# Minibinder variants against the response regulator MtrA

Target, the DNA-binding response regulator MtrA from an Anaerolineae bacterium (possibly a single domain): MSNLTKVLLVDDDPSTRHLFEAVLEYHNIQLMIAGSESEAVECLKETSPDIIVLDIVLPGKDGYKVLKTLRATPQCQCPVIATTAYYTLDSLPEFVQRGFDGYLLKPIHPENLVQYLEGVVGG

Starting design, a minibinder of 71 residues: HKRRLFIQNLPLNSYGMSEKEKYERKEEIAKRIIETAEKFGVDEVSVELEKEGSIFIYRDENGEYHFEIFQ

This is the structural model for those sequences.
Amino acid sequence: MSNLTKVLLVDDDPSTRHLFEAVLEYHNIQLMIAGSESEAVECLKETSPDIIVLDIVLPGKDGYKVLKTLRATPQCQCPVIATTAYYTLDSLPEFVQRGFDGYLLKPIHPENLVQYLEGVVGG
Amino acid sequence: HKRRLFIQNLPLNSYGMSEKEKYERKEEIAKRIIETAEKFGVDEVSVELEKEGSIFIYRDENGEYHFEIFQ
């Protein structure tokens, strides 16, 4: 049985939001959606998700700064996964240094999403 | 406390490659990820390659890194 019950998605892309909504509803997983750093912080004040998925390409914001802000929130004790279309192995050292727990490269495949998230949460 | 890293959908960019060439590229990817894992003290890395299997990287009790490639 999965320990994955609550996901916070920080992404303003409608296609990504729709994909997460459809897939997580099918698996009876609660989804909270934030389109900005401030919305994500407000969500964390209300609950502690099991995992956070953060699009590091947010308008007007550096995704690494967003991660730092989320980690400063006491409710953010869960894994934080970066999602992006712009990943190369040359960027991996910085991603690891900045404290991401994993990387989910776009395009996100709906058939594998929940299995991946469960793997991260369950270790 | 083990530090784990999870990478999903990593492309192999394997168009036109033989199975031997694919395996060698997976080895190169594993070795490059090990460089980072060693630098930052990551104990395990799970890598899912897009349609090309997976790589598991781990640090043993002597601090040495190993990888296994799965189809």

The site combined an exposed strand of the target with the helices and loops beside it. In the starting model, the binder's first strand paired backbone to backbone with target Asp101, Tyr103 and Leu105. The binder's first helix lay across a largely nonpolar patch formed by target Leu89, Leu92, Pro93 and Val96, with Asp90 and Gln97 at its margins. Target Tyr116 and Val120 flanked the other side of the paired strands, and a binder loop reached target His109.

All structures and binding effects described here were computed, and none was measured in a laboratory. Mutations always refer to the binder, and each variant was made from, and compared with, the best design so far.

## Thr36Trp

Binder Thr36, in the first helix, rested against target Leu92, Pro93 and Val96. Replacing it with tryptophan was predicted to impair binding, and the starting design was kept. The variant could not be placed reliably on the target. Threonine is small, and a likely explanation is that an indole ring found no room where the two helices met.

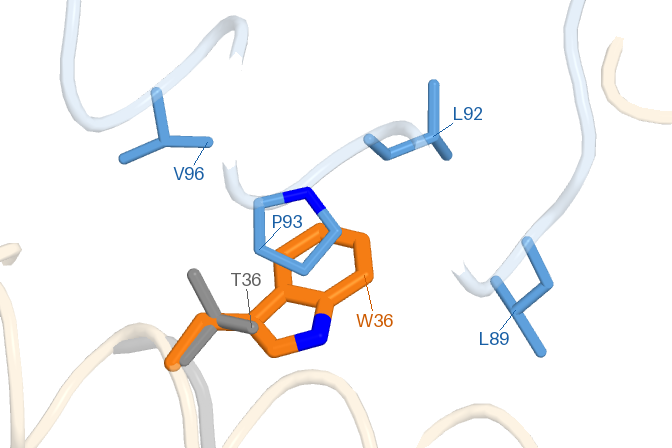
Thr36Trp near target Leu89, Leu92, Pro93 and Val96, with the old side chain in gray, the new one in orange and target residues in blue. The close-ups each come from a single predicted structure, whose polar contacts are dashed; the description keeps to bonds found in a majority of the models.

## Leu5Val/Ile33Tyr

Binder Leu5, on the first strand, touched target Val96, Asp101 and Tyr103, while binder Ile33, in the helix, met target Leu89 and Leu92. The double mutant scored below the starting design and was dropped. Its position on the target was uncertain, leaving no contacts to interpret. Valine may have left a gap, or tyrosine may have crowded the target leucines, but the two effects could not be separated.

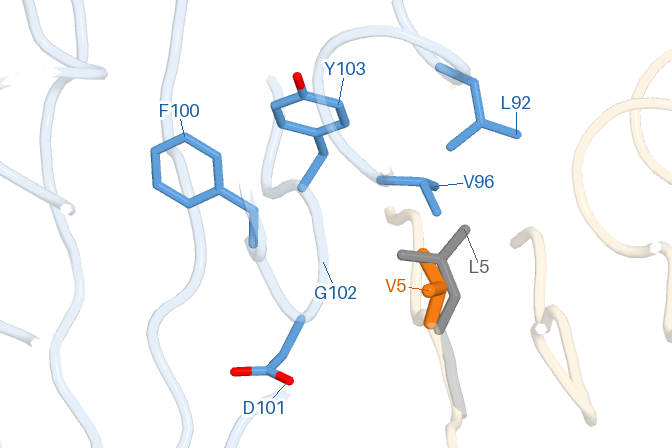
Leu5Val with target Leu92, Val96, Phe100, Asp101, Gly102 and Tyr103.

## Phe6His

Binder Phe6 paired through its backbone with target Asp101 and Tyr103 and also hydrogen-bonded to Tyr116. It lay against target Tyr116, Val120 and Gly123. Histidine here was predicted to improve binding, and this variant became the best design so far.

His6 kept the strand pairing and the contact with Val120. The Tyr116 contacts were absent from this model, although they reappeared in later ones. A smaller, more polar ring may have suited this edge of the site, but the contacts alone did not explain the gain.

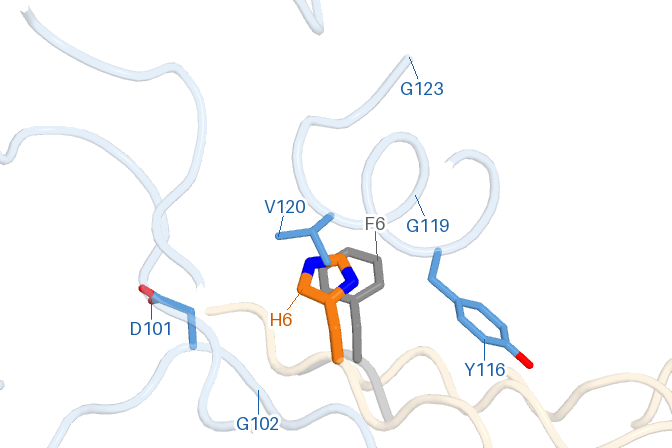
Phe6His with target Asp101, Gly102, Tyr116, Gly119, Val120 and Gly123.

## His6Asn/Ile7Thr

Binder His6 paired with the target strand and touched Val120, and its neighbor Ile7 lay against target Leu92 and Tyr103. Changing them to asparagine and threonine brought a large predicted loss, so both mutations were discarded. No dependable model of the complex emerged. Both replacements were smaller and polar, and may have removed nonpolar surface that supported the paired strands. Neither could be blamed individually.

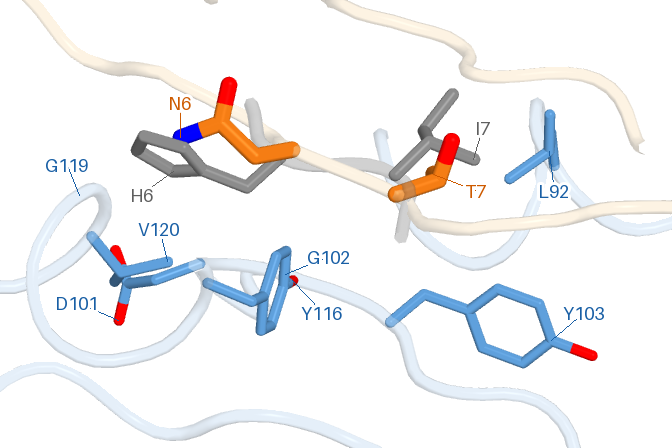
His6Asn/Ile7Thr with target Leu92, Asp101, Gly102, Tyr103, Tyr116, Gly119 and Val120.

## Arg32Lys/Glu50Met

Binder Arg32, in the helix, formed a salt bridge with target Asp90 and leaned on Leu89. Binder Glu50, in a loop, hydrogen-bonded to target His109. The variant with lysine and methionine scored above the best design so far, and both mutations were carried forward.

Lys32 retained the salt bridge and touched Pro93 instead of Leu89, while Met50 made a nonpolar contact with His109. The binder's strand contacts also shifted: Arg4 gained a hydrogen bond to the backbone of target Gly123, Arg3 lost its bond to Val96, and Leu5 and Ile7 left target Leu92, with Leu5 settling against Gly102 and Tyr103. The binder may have sat a little differently, but this variant alone could not show which mutation mattered.

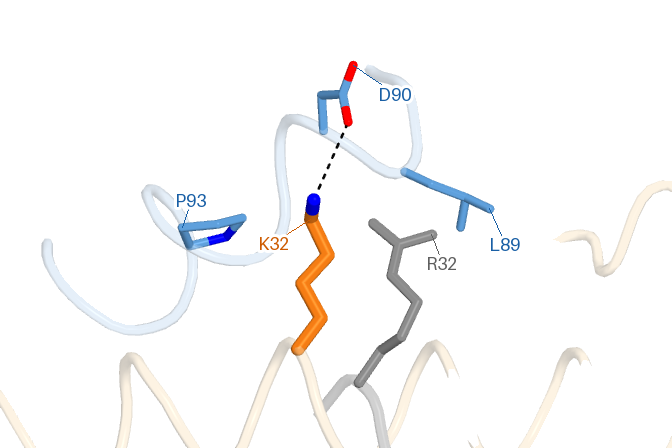
Arg32Lys with target Leu89, Asp90 and Pro93.

## Arg25Asn

Binder Arg25, in the helix, only grazed target Leu89. Asparagine left predicted binding essentially unchanged and was not adopted. Asn25 made no consistent contact with the target, and binder Ile7 picked up one with target Phe95. Position 25 was probably too peripheral for its length or charge to matter much.

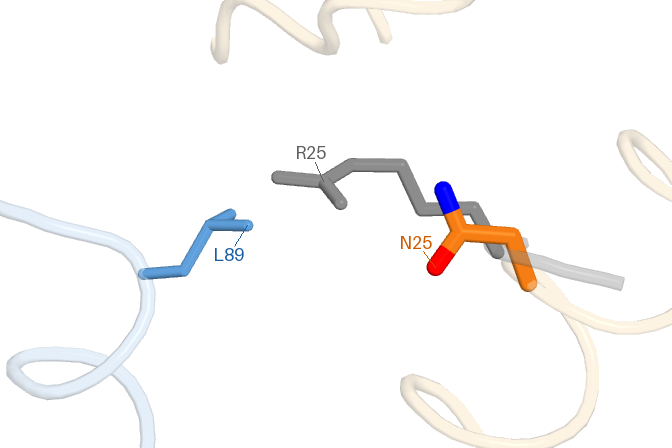
Arg25Asn with target Leu89.

## Val42Ile

Binder Val42, in the loop after the helix, touched target Val96. Isoleucine, larger by one methylene group, gave a predicted loss and was set aside.

Ile42 still met Val96, but contacts changed along the binder's strand. Leu5 lost target Gly102 and His6 lost target Tyr116, while Ile7 regained Leu92, and Gln8 and Asn9 formed hydrogen bonds with Tyr116. The added bulk may have nudged the strand into a less favorable position.

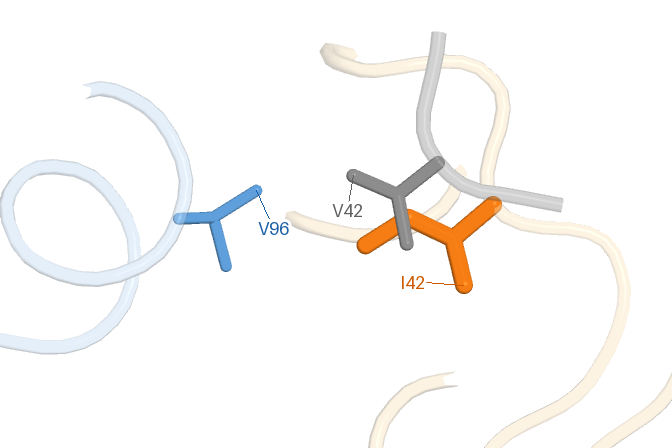
Val42Ile with target Val96.

## Ala37Arg

Binder Ala37, in the helix, made only marginal contact with target Val96. The arginine variant scored far below the best design so far and was rejected. The prediction gave it no trustworthy placement on the target. A long, charged side chain probably could not fit beside Val96, or disturbed the binder's own packing. A residue with little target contact was therefore not necessarily free to change.

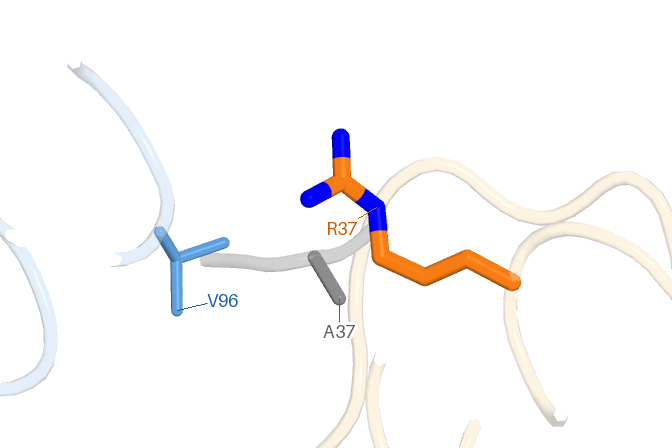
Ala37Arg beside target Val96, with the variant laid onto the earlier design's pose.

## Leu5Met

Binder Leu5 now sat among target Val96, Gly102 and Tyr103. Methionine was predicted to impair binding severely, and leucine stayed.

Met5 kept Val96 and Tyr103 but reached target Phe95 in place of Gly102. Binder Leu10 gained a contact with target Tyr87, whereas the Arg4 bond to target Gly123 and the Lys32 contact with target Pro93 disappeared. The longer, unbranched chain may have shifted the binder, which suggested that shape mattered here as well as nonpolar character.

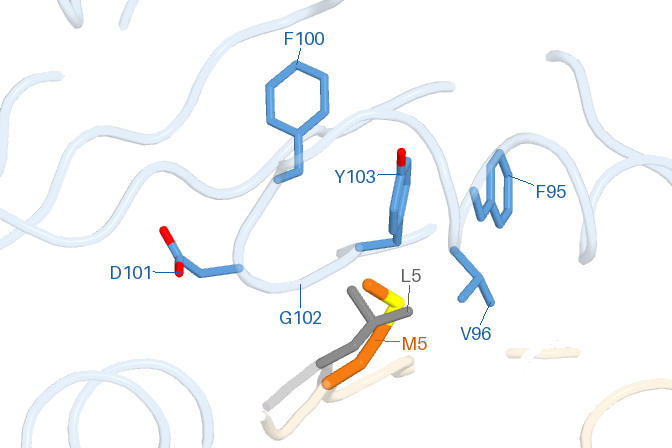
Leu5Met with target Phe95, Val96, Phe100, Asp101, Gly102 and Tyr103.

## His6Pro/Gln8Gly

Both binder residues belonged to the paired strand. His6 bonded to the backbone of target Asp101 and Tyr103 and touched Tyr116 and Val120. Gln8 bonded to the backbone of target Tyr103 and Leu105 and lay against Leu104 and Tyr116. Proline and glycine together produced a predicted loss and were not kept.

Pro6 still paired with Tyr103 and met Tyr116 and Gly102, but lost Val120 and the bond to Asp101, as expected of a residue without a backbone NH. Gly8 kept its backbone bonds but had no side chain to offer Leu104 or Tyr116. Incomplete pairing and a more flexible strand could both have contributed.

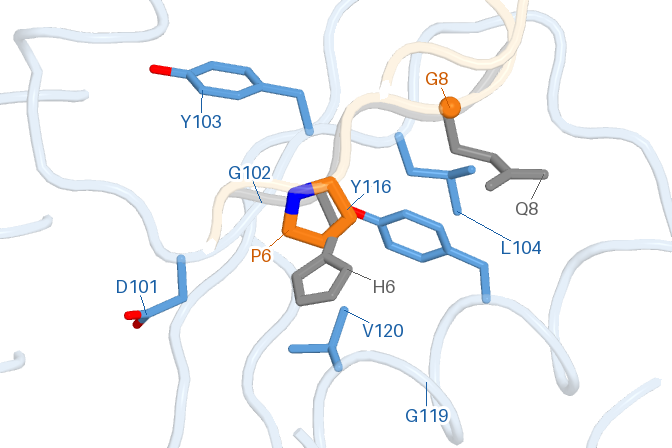
His6Pro/Gln8Gly with target Asp101, Gly102, Tyr103, Leu104, Tyr116, Gly119 and Val120.

## Lys32Arg

Binder Lys32 formed a salt bridge with target Asp90 and touched Pro93. Restoring the original arginine was predicted to impair binding, so lysine remained.

Arg32 kept the salt bridge but returned to Leu89 and gave up Pro93. Because both residues are positive, the preference probably reflected how the slimmer lysine fitted against the target helix. This single reversion also suggested that Lys32 had contributed to the gain from Arg32Lys/Glu50Met.

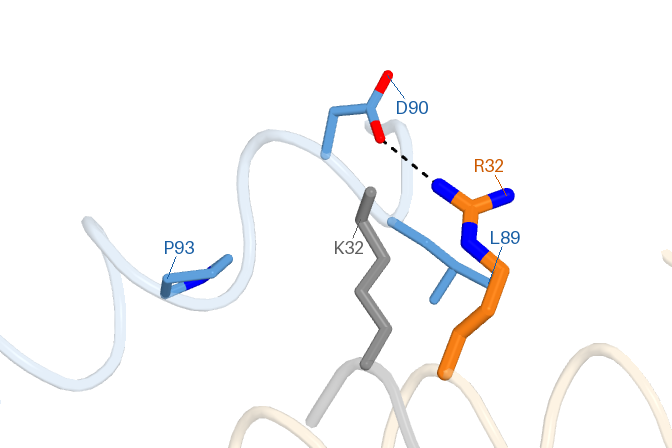
Lys32Arg with target Leu89, Asp90 and Pro93.

## Lys39Glu/Met50Glu

Binder Lys39, in the helix, had no lasting contact with the target, and binder Met50 rested against target His109. With glutamate at both positions, the variant scored about level with the best design so far and did not replace it.

Glu39 likewise stayed clear of the target, and Glu50 recovered its hydrogen bond to His109. Unless the two mutations offset each other, methionine and glutamate served about equally well at position 50.

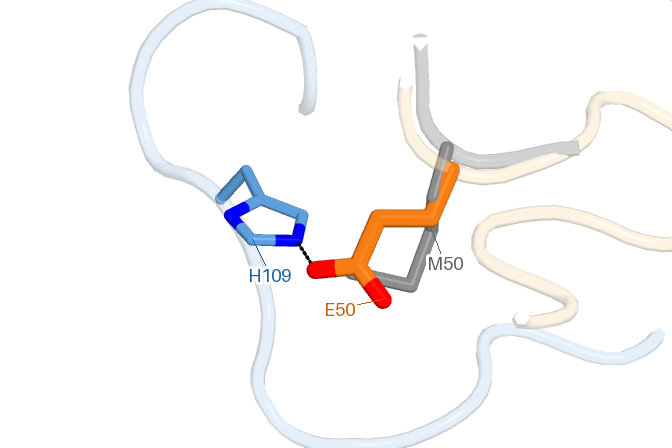
Met50Glu with target His109.

## Phe40Trp

Binder Phe40, at the end of the helix, lay against target Gln97. Tryptophan made no appreciable difference to predicted binding, and phenylalanine was retained. Trp40 touched the same glutamine and gained no other partner. This rim position apparently had room for a larger ring but little more surface to offer it.

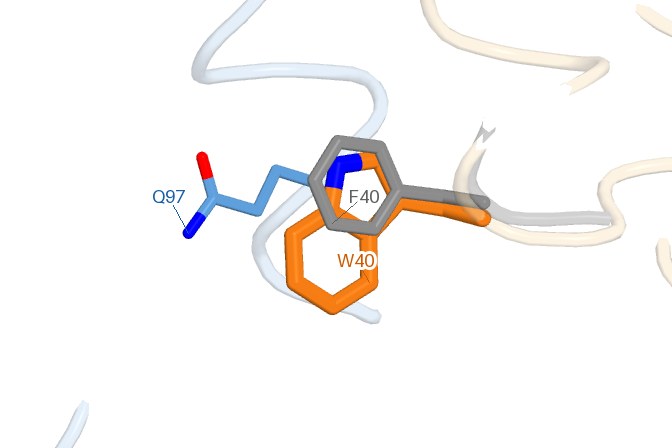
Phe40Trp with target Gln97.

## Leu10Tyr

Binder Leu10, in the loop after the first strand, nestled among target Leu89, Leu92 and Leu105. A large predicted loss followed its replacement with tyrosine, which was not carried forward.

Tyr10 kept Leu89 and Leu105 but lost Leu92. Binder Lys32 and Val42 also parted from target Pro93 and Val96, respectively, and new contacts from binder Arg3, Leu5 and Ile33 did not compensate. The rigid, hydroxyl-bearing ring probably fitted the leucine cluster poorly and displaced the neighboring helix.

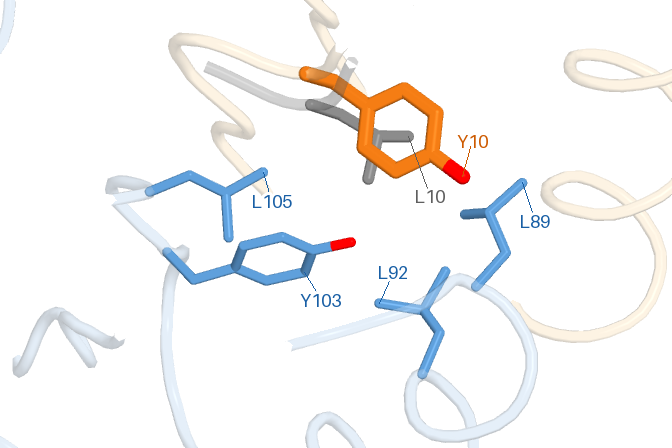
Leu10Tyr with target Leu89, Leu92, Tyr103 and Leu105.

## Met50Tyr

Binder Met50 touched only target His109. Tyrosine at this loop position gave a predicted gain, and the variant became the best design so far.

Tyr50 lay against His109 and added a hydrogen bond to target Glu111. Glutamate had offered a hydrogen bond and methionine a nonpolar surface. Tyrosine probably did better by supplying both, with a ring for the histidine and a hydroxyl that could donate to the acidic residue nearby.

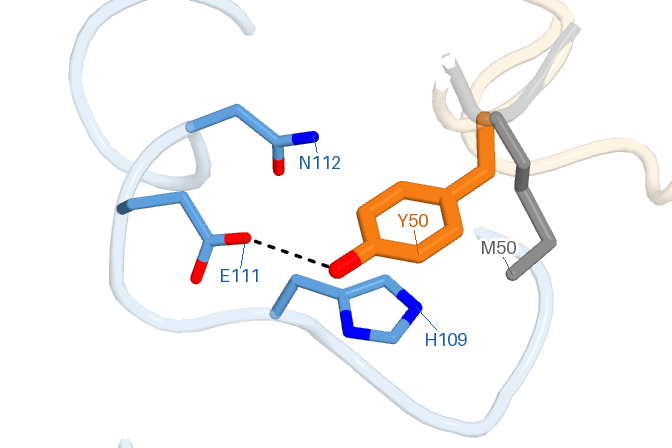
Met50Tyr with target His109, Glu111 and Asn112.

## Phe40Tyr

Binder Phe40 still rested against target Gln97. The tyrosine variant scored about the same as the best design so far and was not taken further. Tyr40 kept that contact, and its hydroxyl formed no hydrogen bond with the target. As with tryptophan, the extra atoms seemed to add nothing useful.

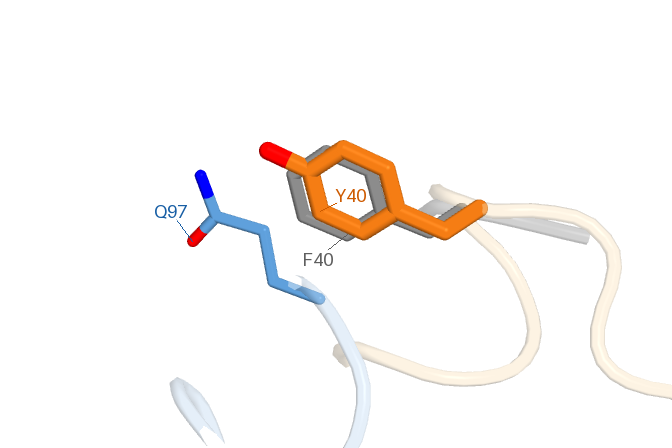
Phe40Tyr with target Gln97.

## Gln8Ala

Binder Gln8 paired with the backbone of target Tyr103 and Leu105 and touched Leu104 and Tyr116. Trimming it to alanine had no clear effect on predicted binding, and glutamine was left in place.

Ala8 preserved the pairing and the Tyr116 contact, losing only Leu104. This position therefore seemed to act mainly through its backbone. The result hinted that proline had caused the loss in His6Pro/Gln8Gly, although glycine is a poorer strand former than alanine and could not be excluded.

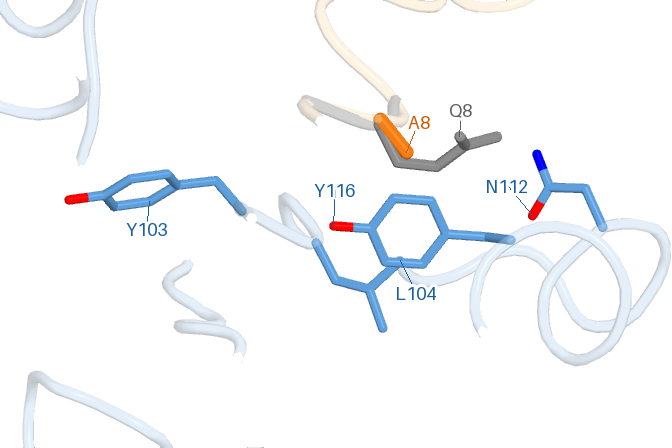
Gln8Ala with target Tyr103, Leu104, Asn112 and Tyr116.

## The final design

The best design overall carried Phe6His/Arg32Lys/Glu50Tyr. It scored far above the starting design, and its interface was predicted with confidence.

Final sequence: HKRRLHIQNLPLNSYGMSEKEKYERKEEIAKKIIETAEKFGVDEVSVELYKEGSIFIYRDENGEYHFEIFQ

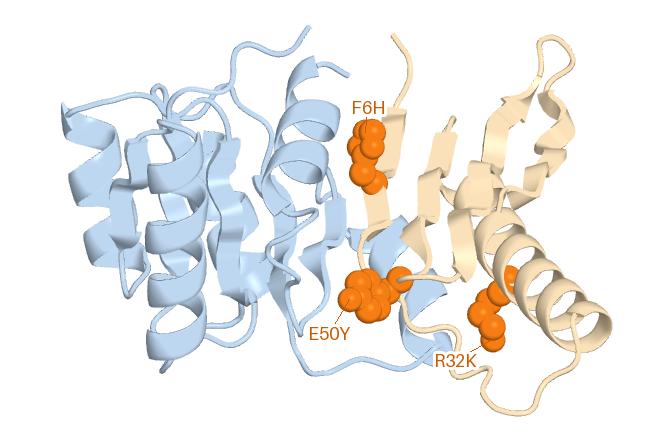
The whole final complex, with the target in pale blue, the binder in pale orange and the side chains that differ from the start as orange spheres.

## What the predictions favored at this site

The predictions favored an intact binder strand, with positions 6 and 8 paired to the backbone of target Asp101, Tyr103 and Leu105. Histidine was preferred to phenylalanine at position 6, beside target Tyr116 and Val120, while position 8 accepted glutamine or alanine. Variants that brought proline and glycine, or a pair of small polar residues, into this strand scored lower.

The nonpolar patch called for closely fitting aliphatic side chains on the binder: Leu5 against target Val96 and Tyr103, Leu10 among the target leucines, and Val42 against Val96. Binder Ile7 and Ile33 also lined this surface but were never changed alone. Positions 36 and 37 did best with their small threonine and alanine. Longer or bulkier residues at positions 5, 10, 36, 37 and 42 all brought predicted losses and were the main thing to avoid.

At the polar margins, the models favored lysine over arginine at binder position 32, facing target Asp90 and Pro93, and tyrosine at position 50, facing target His109 and Glu111. Position 40 accepted phenylalanine, tyrosine or tryptophan, and the changes tried at positions 25 and 39 appeared to matter little.